# Minibinder mutations against the TnpV protein

An arginine, with a histidine one helical turn away, marks one end of a largely hydrophobic, helical site on the TnpV protein from Geobacteraceae. The sequence used here may be one domain of that protein, and the binder is a three-helix minibinder of 63 residues. All structures and binding effects below are computed, not measured.

Target sequence: MSDCSGYTSMAEEFAGTDYAPARLSYFGGVFLKEYTAALSKHTPEEWAAFERWEMHQCLEREVGELKRALWCNEMDGEHGIIREAVHVQVVAQRIMDEMLRRHR

Starting binder: SLADKLTPGEYAFGQAALNVAIVLAPVFGPEYARDFYNSFSDEEKEIFDAVKEEFLKELEESQ

In silico complex, binder last:
Amino acid sequence: MSDCSGYTSMAEEFAGTDYAPARLSYFGGVFLKEYTAALSKHTPEEWAAFERWEMHQCLEREVGELKRALWCNEMDGEHGIIREAVHVQVVAQRIMDEMLRRHR
Amino acid sequence: SLADKLTPGEYAFGQAALNVAIVLAPVFGPEYARDFYNSFSDEEKEIFDAVKEEFLKELEESQ
């Protein structure tokens, strides 16, 4: 098994510097923008009518796009990895919110 | 440090994948997180593991 001891540098950079607030501010804005766009693609009513397998299928599609962006080494742009990483997280958040609503 | 050796794109992938696993494991059960991880290639698993280790250390240090 690989030894992961001593692996802390990126976490230390976020936790111990002013960089983290600036990164969160940028990331939060992008997330909100993409979340809002996702509501146009699948309305709240449409999303609430999805069965679990349909939501999972949406997630799998977005993960596929993220993997493609990773291996194409494309950072920016419409299909760049930053935007695809945000899309995956938006879908995950929508799934969590809907499933929690159903299990109340 | 393993996450230090990741490209920005690899790091973005690892953070997104880790977030999916964390967010959805309580919803779909722990088997989901395991199955999700096991669907990755060996290289994707290495990236995921590096970011997960960083996250766990940061979480532990913040308490």

In the starting model, binder helix 1 lies along the site, with Phe28 against target Arg52 and Ile95, Val20 and Leu24 against target Leu59, and Phe13 against target Leu66 and Leu70. Helices 2 and 3 add contacts with target His56, Val63, Lys67 and Trp71. Every mutation is in the binder, and each variant is built on and compared with the running best, initially the starting design.

## Glutamate 58 to leucine

The glutamate 58 to leucine variant is predicted to bind the target about equally well. Neither side chain makes a steady target contact from this helix 3 position, which may explain the indifference, although the binder shifts. The mutation is not kept.

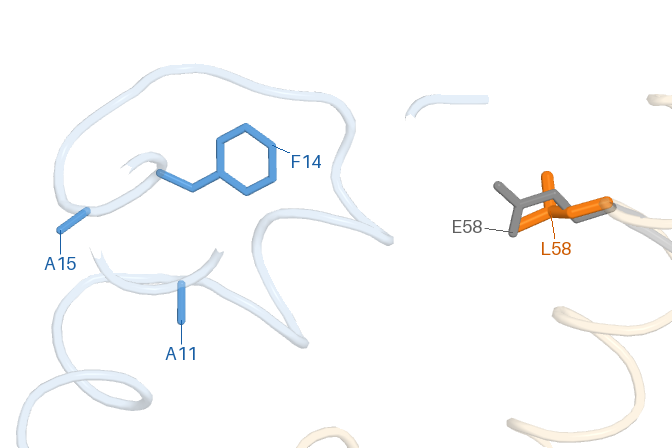
Glutamate 58 to leucine near target Ala11, Phe14 and Ala15, with the old side chain gray, the new one orange and target residues blue. Dashes in these pictures mark polar contacts in a single prediction; only those that persist from model to model count as bonds in the text.

## Glutamate 10 to aspartate, glutamate 53 to aspartate

For glutamate 10 to aspartate with glutamate 53 to aspartate, the computed verdict is a loss. Binder Glu10 in helix 1 only grazes target Leu70, Glu53 in helix 3 has no steady partner, and the variant cannot be placed reliably. These contacts explain little, though aspartate's lower helix propensity could matter. Both mutations are dropped.

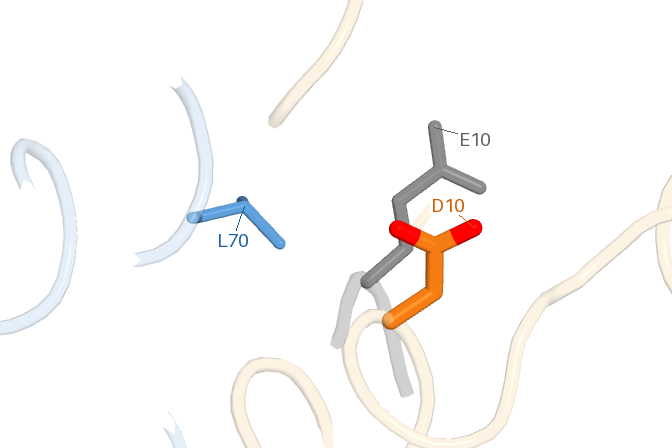
Glutamate 10 to aspartate beside target Leu70.

## Phenylalanine 28 to valine, valine 51 to phenylalanine, glutamate 53 to methionine

Introduced together, phenylalanine 28 to valine, valine 51 to phenylalanine and glutamate 53 to methionine severely impair predicted binding. No dependable complex emerges. Of the three original residues, only Phe28 has steady contacts, with target Arg52 and Ile95. Valine may be too short to replace that ring, but the helix 3 mutations could also disturb the fold. None is kept.

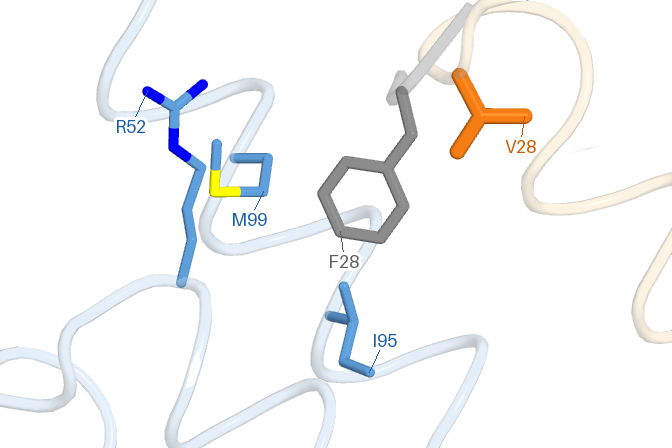
Phenylalanine 28 to valine, laid onto the earlier pose, with target Arg52, Ile95 and Met99.

## Proline 8 to aspartate, alanine 16 to glutamate, glutamate 53 to serine

With the running best as the baseline, proline 8 to aspartate, alanine 16 to glutamate and glutamate 53 to serine sharply lower predicted affinity. The variant's position is uncertain. Beforehand, binder Pro8 rests on target Met75 and Ala16 on target Ala85 and Gln89, while Glu53 lacks a steady contact. Placing acids at two nonpolar contacts is plausibly costly, though no mutation is isolated. All three are discarded.

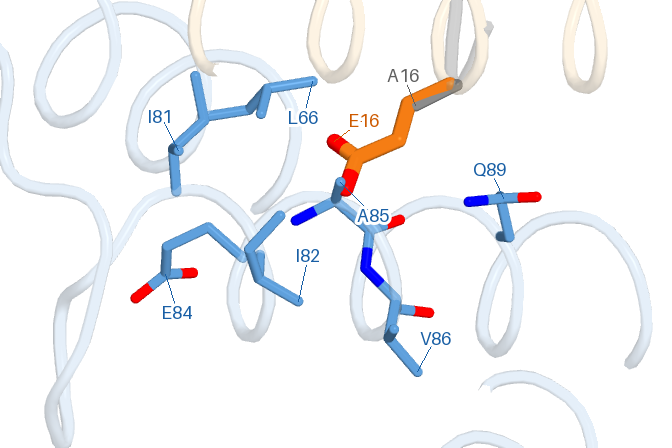
Alanine 16 to glutamate, laid onto the earlier pose, among target residues including Leu66, Ala85 and Gln89.

## Leucine 2 to alanine, glycine 9 to glutamate

Leucine 2 to alanine with glycine 9 to glutamate leaves the modelled hold neither tighter nor looser. Binder position 2, in a loop, has no steady contact either way. Gly9 skims target Leu70, Met75 and Ile81, whereas Glu9 leans on target Asn73 and Met75. The binder shifts, and its Tyr11, Ala12 and Gln15 gain contacts while its Phe36 leaves target Val63. These changes may cancel out, and the starting design stays the running best.

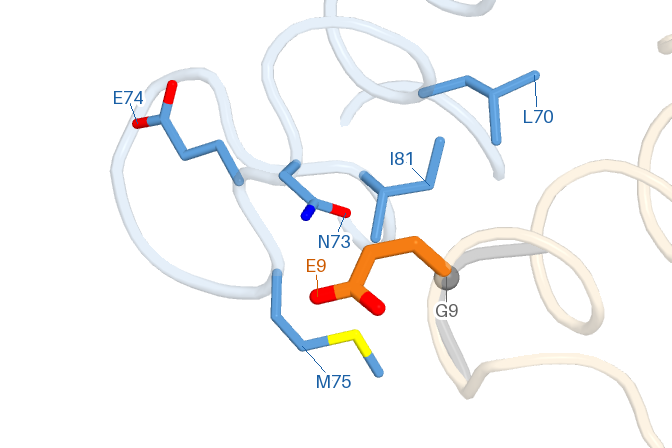
Glycine 9 to glutamate near target Leu70, Asn73, Met75 and Ile81, with the old binder laid onto the new pose.

## Glutamine 15 to asparagine, proline 26 to threonine

The variant carrying glutamine 15 to asparagine and proline 26 to threonine is predicted to bind better. Binder position 15 trades a faint contact with target Arg23 for one with Gln89, and Thr26 brushes target Met96 where proline had no steady partner.

The binder also resettles. Its Ala16, Val20 and Val23 gain target Val88, Val63 and Ile95 respectively, while its Ala16 and Asn19 ease off target Gln89 and its Leu24 leaves target Ala92. Removing a proline may let helix 1 sit better on the hydrophobic surface, but neither mutation is tested alone. Both enter the running best.

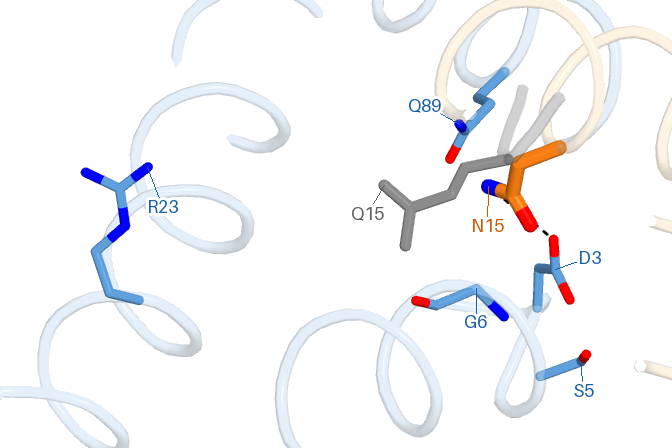
Glutamine 15 to asparagine with target residues including Arg23 and Gln89.

## Proline 8 to tyrosine, alanine 16 to tryptophan, valine 20 to lysine

For proline 8 to tyrosine, alanine 16 to tryptophan and valine 20 to lysine, the prediction is a large loss. No trustworthy placement is found. The original residues all have nonpolar partners: Pro8 meets target Met75, Ala16 meets target Ala85 and Val88, and Val20 meets target Leu59 and Val63. Tryptophan could crowd the interface and lysine could bury a charge, but their effects cannot be separated. The set is dropped.

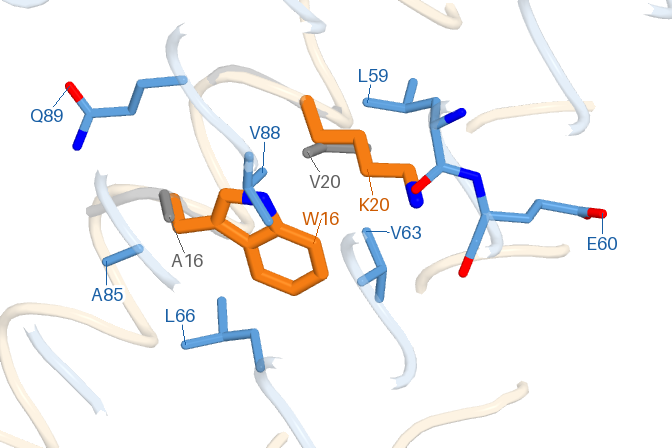
Alanine 16 to tryptophan and valine 20 to lysine, laid onto the earlier pose, near target Leu59, Val63, Ala85 and Val88.

## Leucine 24 to alanine, phenylalanine 28 to tyrosine, phenylalanine 55 to methionine

In this binder, leucine 24 to alanine, phenylalanine 28 to tyrosine and phenylalanine 55 to methionine greatly impair modelled binding. The variant has no well-defined placement. In the running best, Leu24 covers target Leu59, Phe28 lies against target Arg52, His56 and Ile95, and Phe55 has no steady target contact. Lost packing at 24, an added hydroxyl at 28 or altered folding around 55 could each contribute. None carries forward.

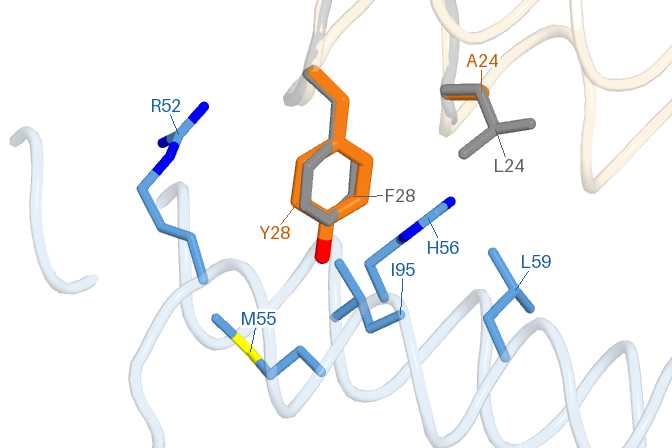
Phenylalanine 28 to tyrosine and leucine 24 to alanine, laid onto the earlier pose, with target Arg52, His56, Leu59 and Ile95.

## Alanine 12 to glycine, glutamate 58 to lysine

Against the running best, alanine 12 to glycine with glutamate 58 to lysine lowers predicted affinity steeply. The complex becomes uncertain. Binder Ala12 only lightly meets target Ile81, Ile82 and Ala85, and Glu58 has no steady partner, so lost contacts hardly explain the result. Glycine may loosen helix 1, or the charge reversal may be unfavorable. Neither is kept.

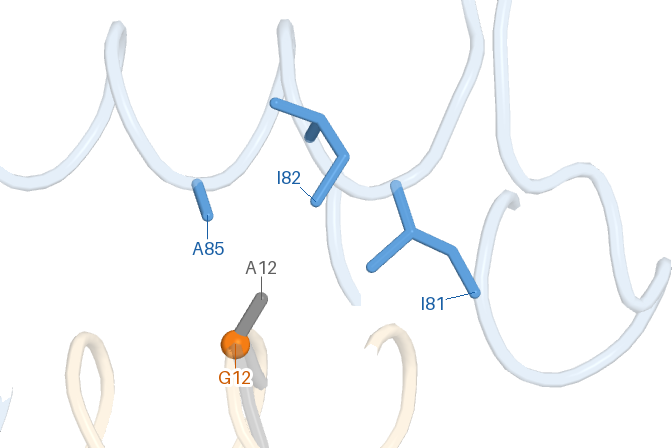
Alanine 12 to glycine, laid onto the earlier pose, beside target Ile81, Ile82 and Ala85.

## Leucine 6 to tyrosine, phenylalanine 28 to leucine

Leucine 6 to tyrosine with phenylalanine 28 to leucine makes the computed hold much looser. The variant cannot be positioned with confidence. Binder Leu6, in a loop, has no steady target contact, so suspicion falls on the ring lost beside target Arg52, His56 and Ile95. Leucine is hydrophobic but lacks a flat aromatic face. An effect of Tyr6 remains possible, and both mutations are discarded.

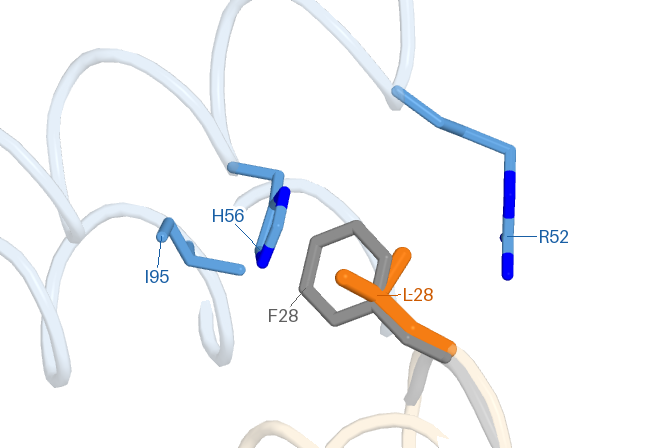
Phenylalanine 28 to leucine, laid onto the earlier pose, with target Arg52, His56 and Ile95.

## Phenylalanine 13 to alanine

The phenylalanine 13 to alanine variant is expected to bind far worse. Binder Phe13 spans target Leu66, Lys67 and Leu70, and without it no reliable complex forms in the model. A methyl group probably leaves too much of this leucine patch uncovered. Phe13 stays in the running best.

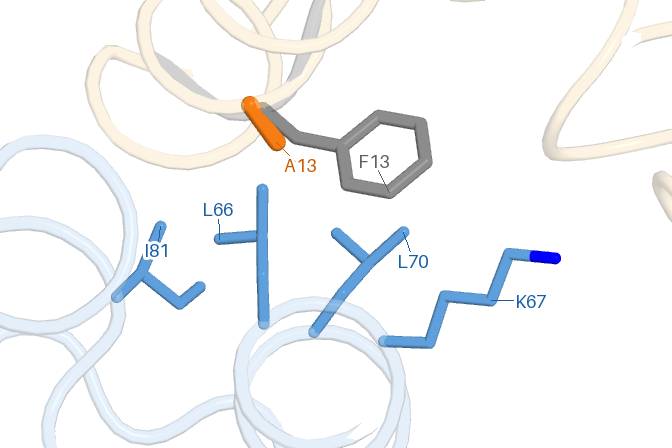
Phenylalanine 13 to alanine, laid onto the earlier pose, with target Leu66, Lys67, Leu70 and Ile81.

## Proline 8 to tryptophan, asparagine 19 to lysine

For proline 8 to tryptophan with asparagine 19 to lysine, the computed verdict is a loss. Binder position 8 moves from target Met75 to Ile82. Where Asn19 grazes target Gln89, Lys19 lies along target Gln89 and Ala92 and hydrogen bonds to Gln93. The binder shifts, and its Ala16 regains target Gln89. The added contacts do not account for the decline, and the pair is dropped.

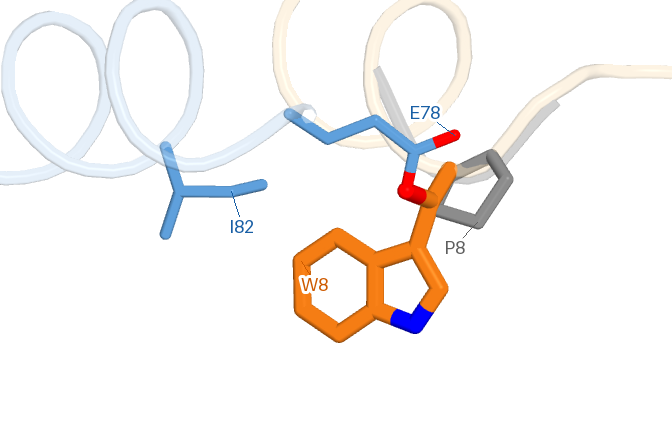
Proline 8 to tryptophan near target Glu78 and Ile82, with the old binder laid onto the new pose.

## Alanine 16 to isoleucine

On its own, alanine 16 to isoleucine strongly impairs predicted binding. Binder Ala16 fits against target Ala85 and Val88, whereas the isoleucine variant has no credible placement. Since isoleucine is also nonpolar, size or branching is the likely problem. A tight space would also fit the earlier glutamate and tryptophan variants. Ala16 is retained.

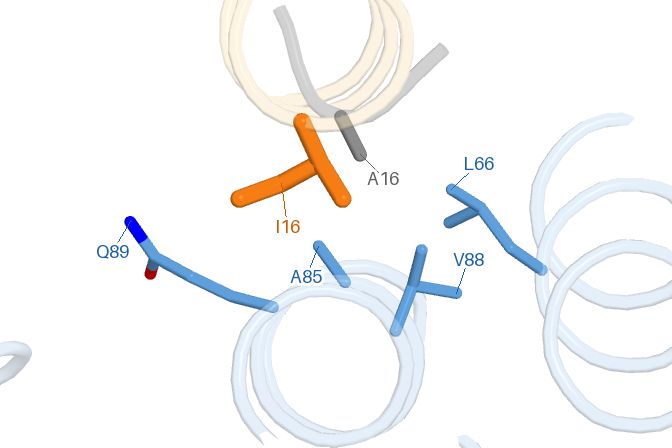
Alanine 16 to isoleucine among target Leu66, Ala85, Val88 and Gln89.

## Valine 20 to alanine

With the running best as the baseline, valine 20 to alanine raises predicted affinity. Binder Val20 touches target Leu59 and Val63. Ala20 keeps only the Leu59 contact, while binder Tyr11 gains target Tyr26. A smaller, helix-favoring residue may let helix 1 settle more comfortably, consistent with the poor showing of the Lys20 variant. Ala20 joins the running best.

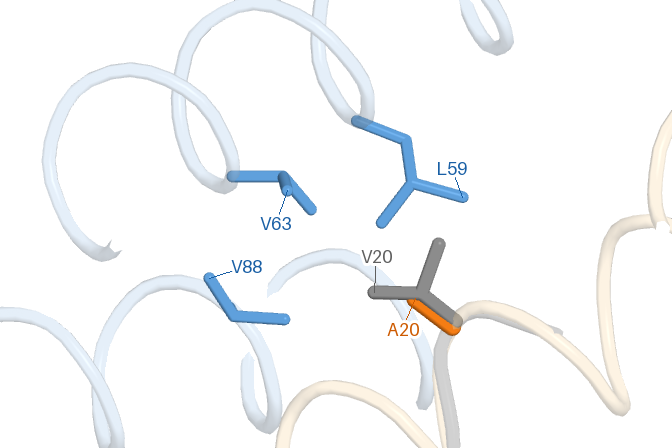
Valine 20 to alanine near target Leu59, Val63 and Val88, with the old binder laid onto the new pose.

## Phenylalanine 13 to alanine, with Ala20 in place

On this background, phenylalanine 13 to alanine makes the modelled hold much looser. Binder Ala13 still reaches target Leu66 and Leu70 but loses Lys67, and binder Ala25 gains target Ala11. Touching the same leucines with a far smaller side chain presumably buries less surface. The running best is unchanged.

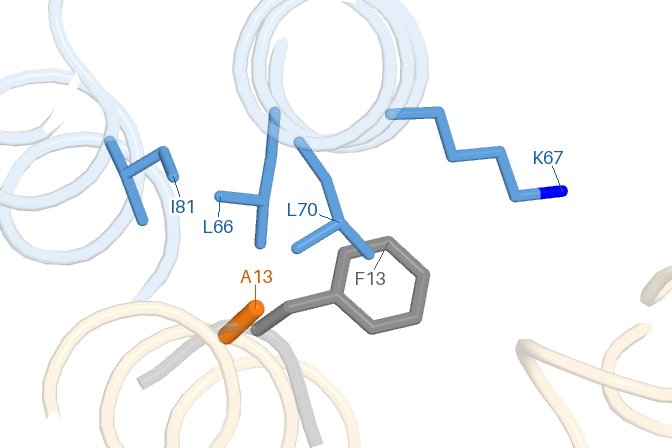
Phenylalanine 13 to alanine beside target Leu66, Lys67, Leu70 and Ile81.

## Phenylalanine 13 to alanine, asparagine 15 to leucine, alanine 17 to leucine

The variant combining phenylalanine 13 to alanine, asparagine 15 to leucine and alanine 17 to leucine is predicted to bind better. Binder Ala13 again keeps target Leu66 and Leu70 and loses Lys67. Leu15 nestles against target Arg23 and Phe27, whereas Asn15 only skims target Tyr26 and Gln89. Leu17 reaches target Leu66 from a position that had no steady contact.

Because Ala13 alone does badly on the same background, the two leucines jointly account for the recovery. Leu17 may replace some of the ring's coverage while Leu15 adds a second hydrophobic patch, but their shares are unknown. All three mutations enter the running best.

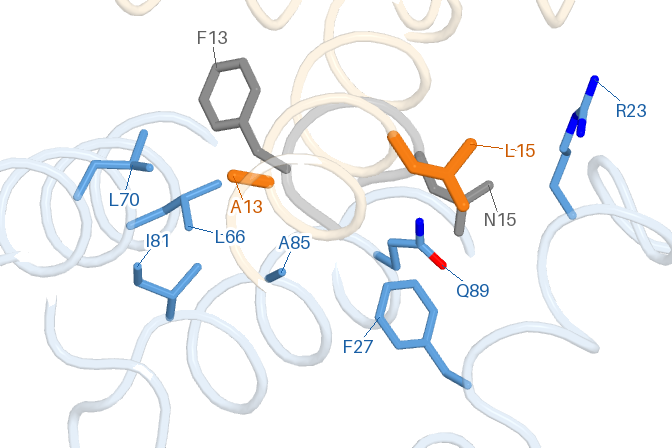
Phenylalanine 13 to alanine and asparagine 15 to leucine, with target residues including Arg23, Phe27, Leu66 and Leu70.

## Phenylalanine 28 to aspartate

For phenylalanine 28 to aspartate, the prediction is a loss. Binder Phe28 lies against target Arg52 and His56, while Asp28 forms a salt bridge with the arginine and a hydrogen bond with the histidine. Binder Thr26 gains target Met96, and binder Val27 loses target Ile95. The polar bonds apparently do not repay the lost ring packing and the cost of stripping water from a charge. Phe28 is retained.

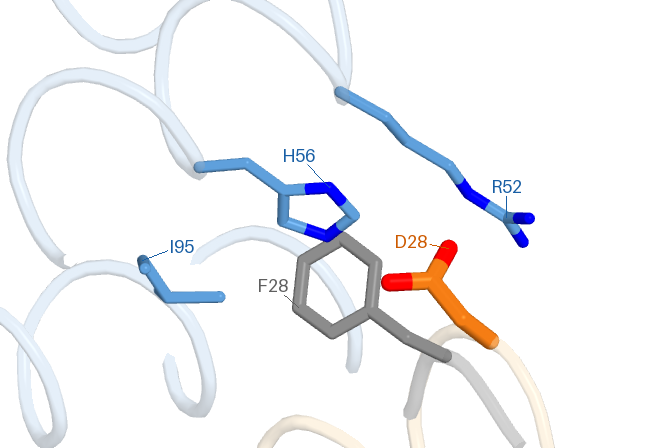
Phenylalanine 28 to aspartate with target Arg52, His56 and Ile95.

## The final design and what the site favors

The overall best is the variant with Ala13, Leu15 and Leu17, which also carries Ala20 and Thr26. It is predicted to bind far better than the starting design, with a confidently modelled interface.

Final binder: SLADKLTPGEYAAGLALLNAAIVLATVFGPEYARDFYNSFSDEEKEIFDAVKEEFLKELEESQ

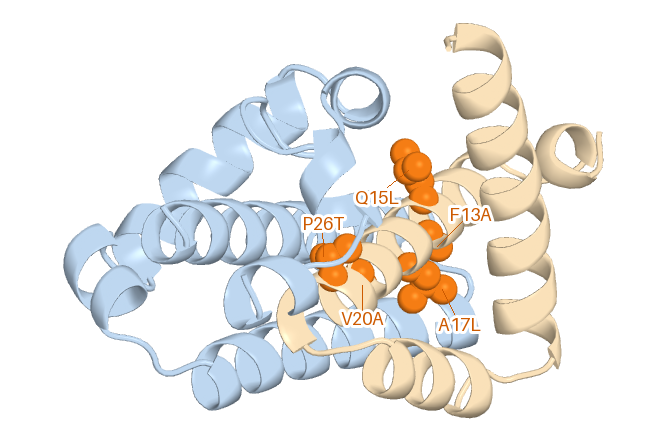
The whole final complex, with the target pale blue, the binder pale orange and side chains that differ from the start as orange spheres.

The predictions favor a largely nonpolar helix 1 with side chains sized to each spot. Alanine suits binder position 16, against target Ala85 and Val88, and position 20, against target Leu59. Phenylalanine is favored at 28, beside target Arg52 and His56. The target's Leu66 and Leu70 patch appears to need a large hydrophobic partner, either binder Phe13 or Leu17 alongside Ala13, the latter tested only with Leu15 against target Arg23 and Phe27.

Binder Val23, Leu24 and Val27 complete the nonpolar face over target Leu59, Ala92, Ile95, Met96 and Met99. Binder Tyr32, Phe36 and Phe40 flank it at target His56, Val63 and Lys67, and binder Glu44 and Glu58 form salt bridges with target Lys67 and Arg23. These roles rest on modelled contacts more than on isolated mutations.

The predictions argue against enlarging position 16, removing the ring at 13 without adding hydrophobic contact nearby, and trading the ring at 28 for a salt bridge.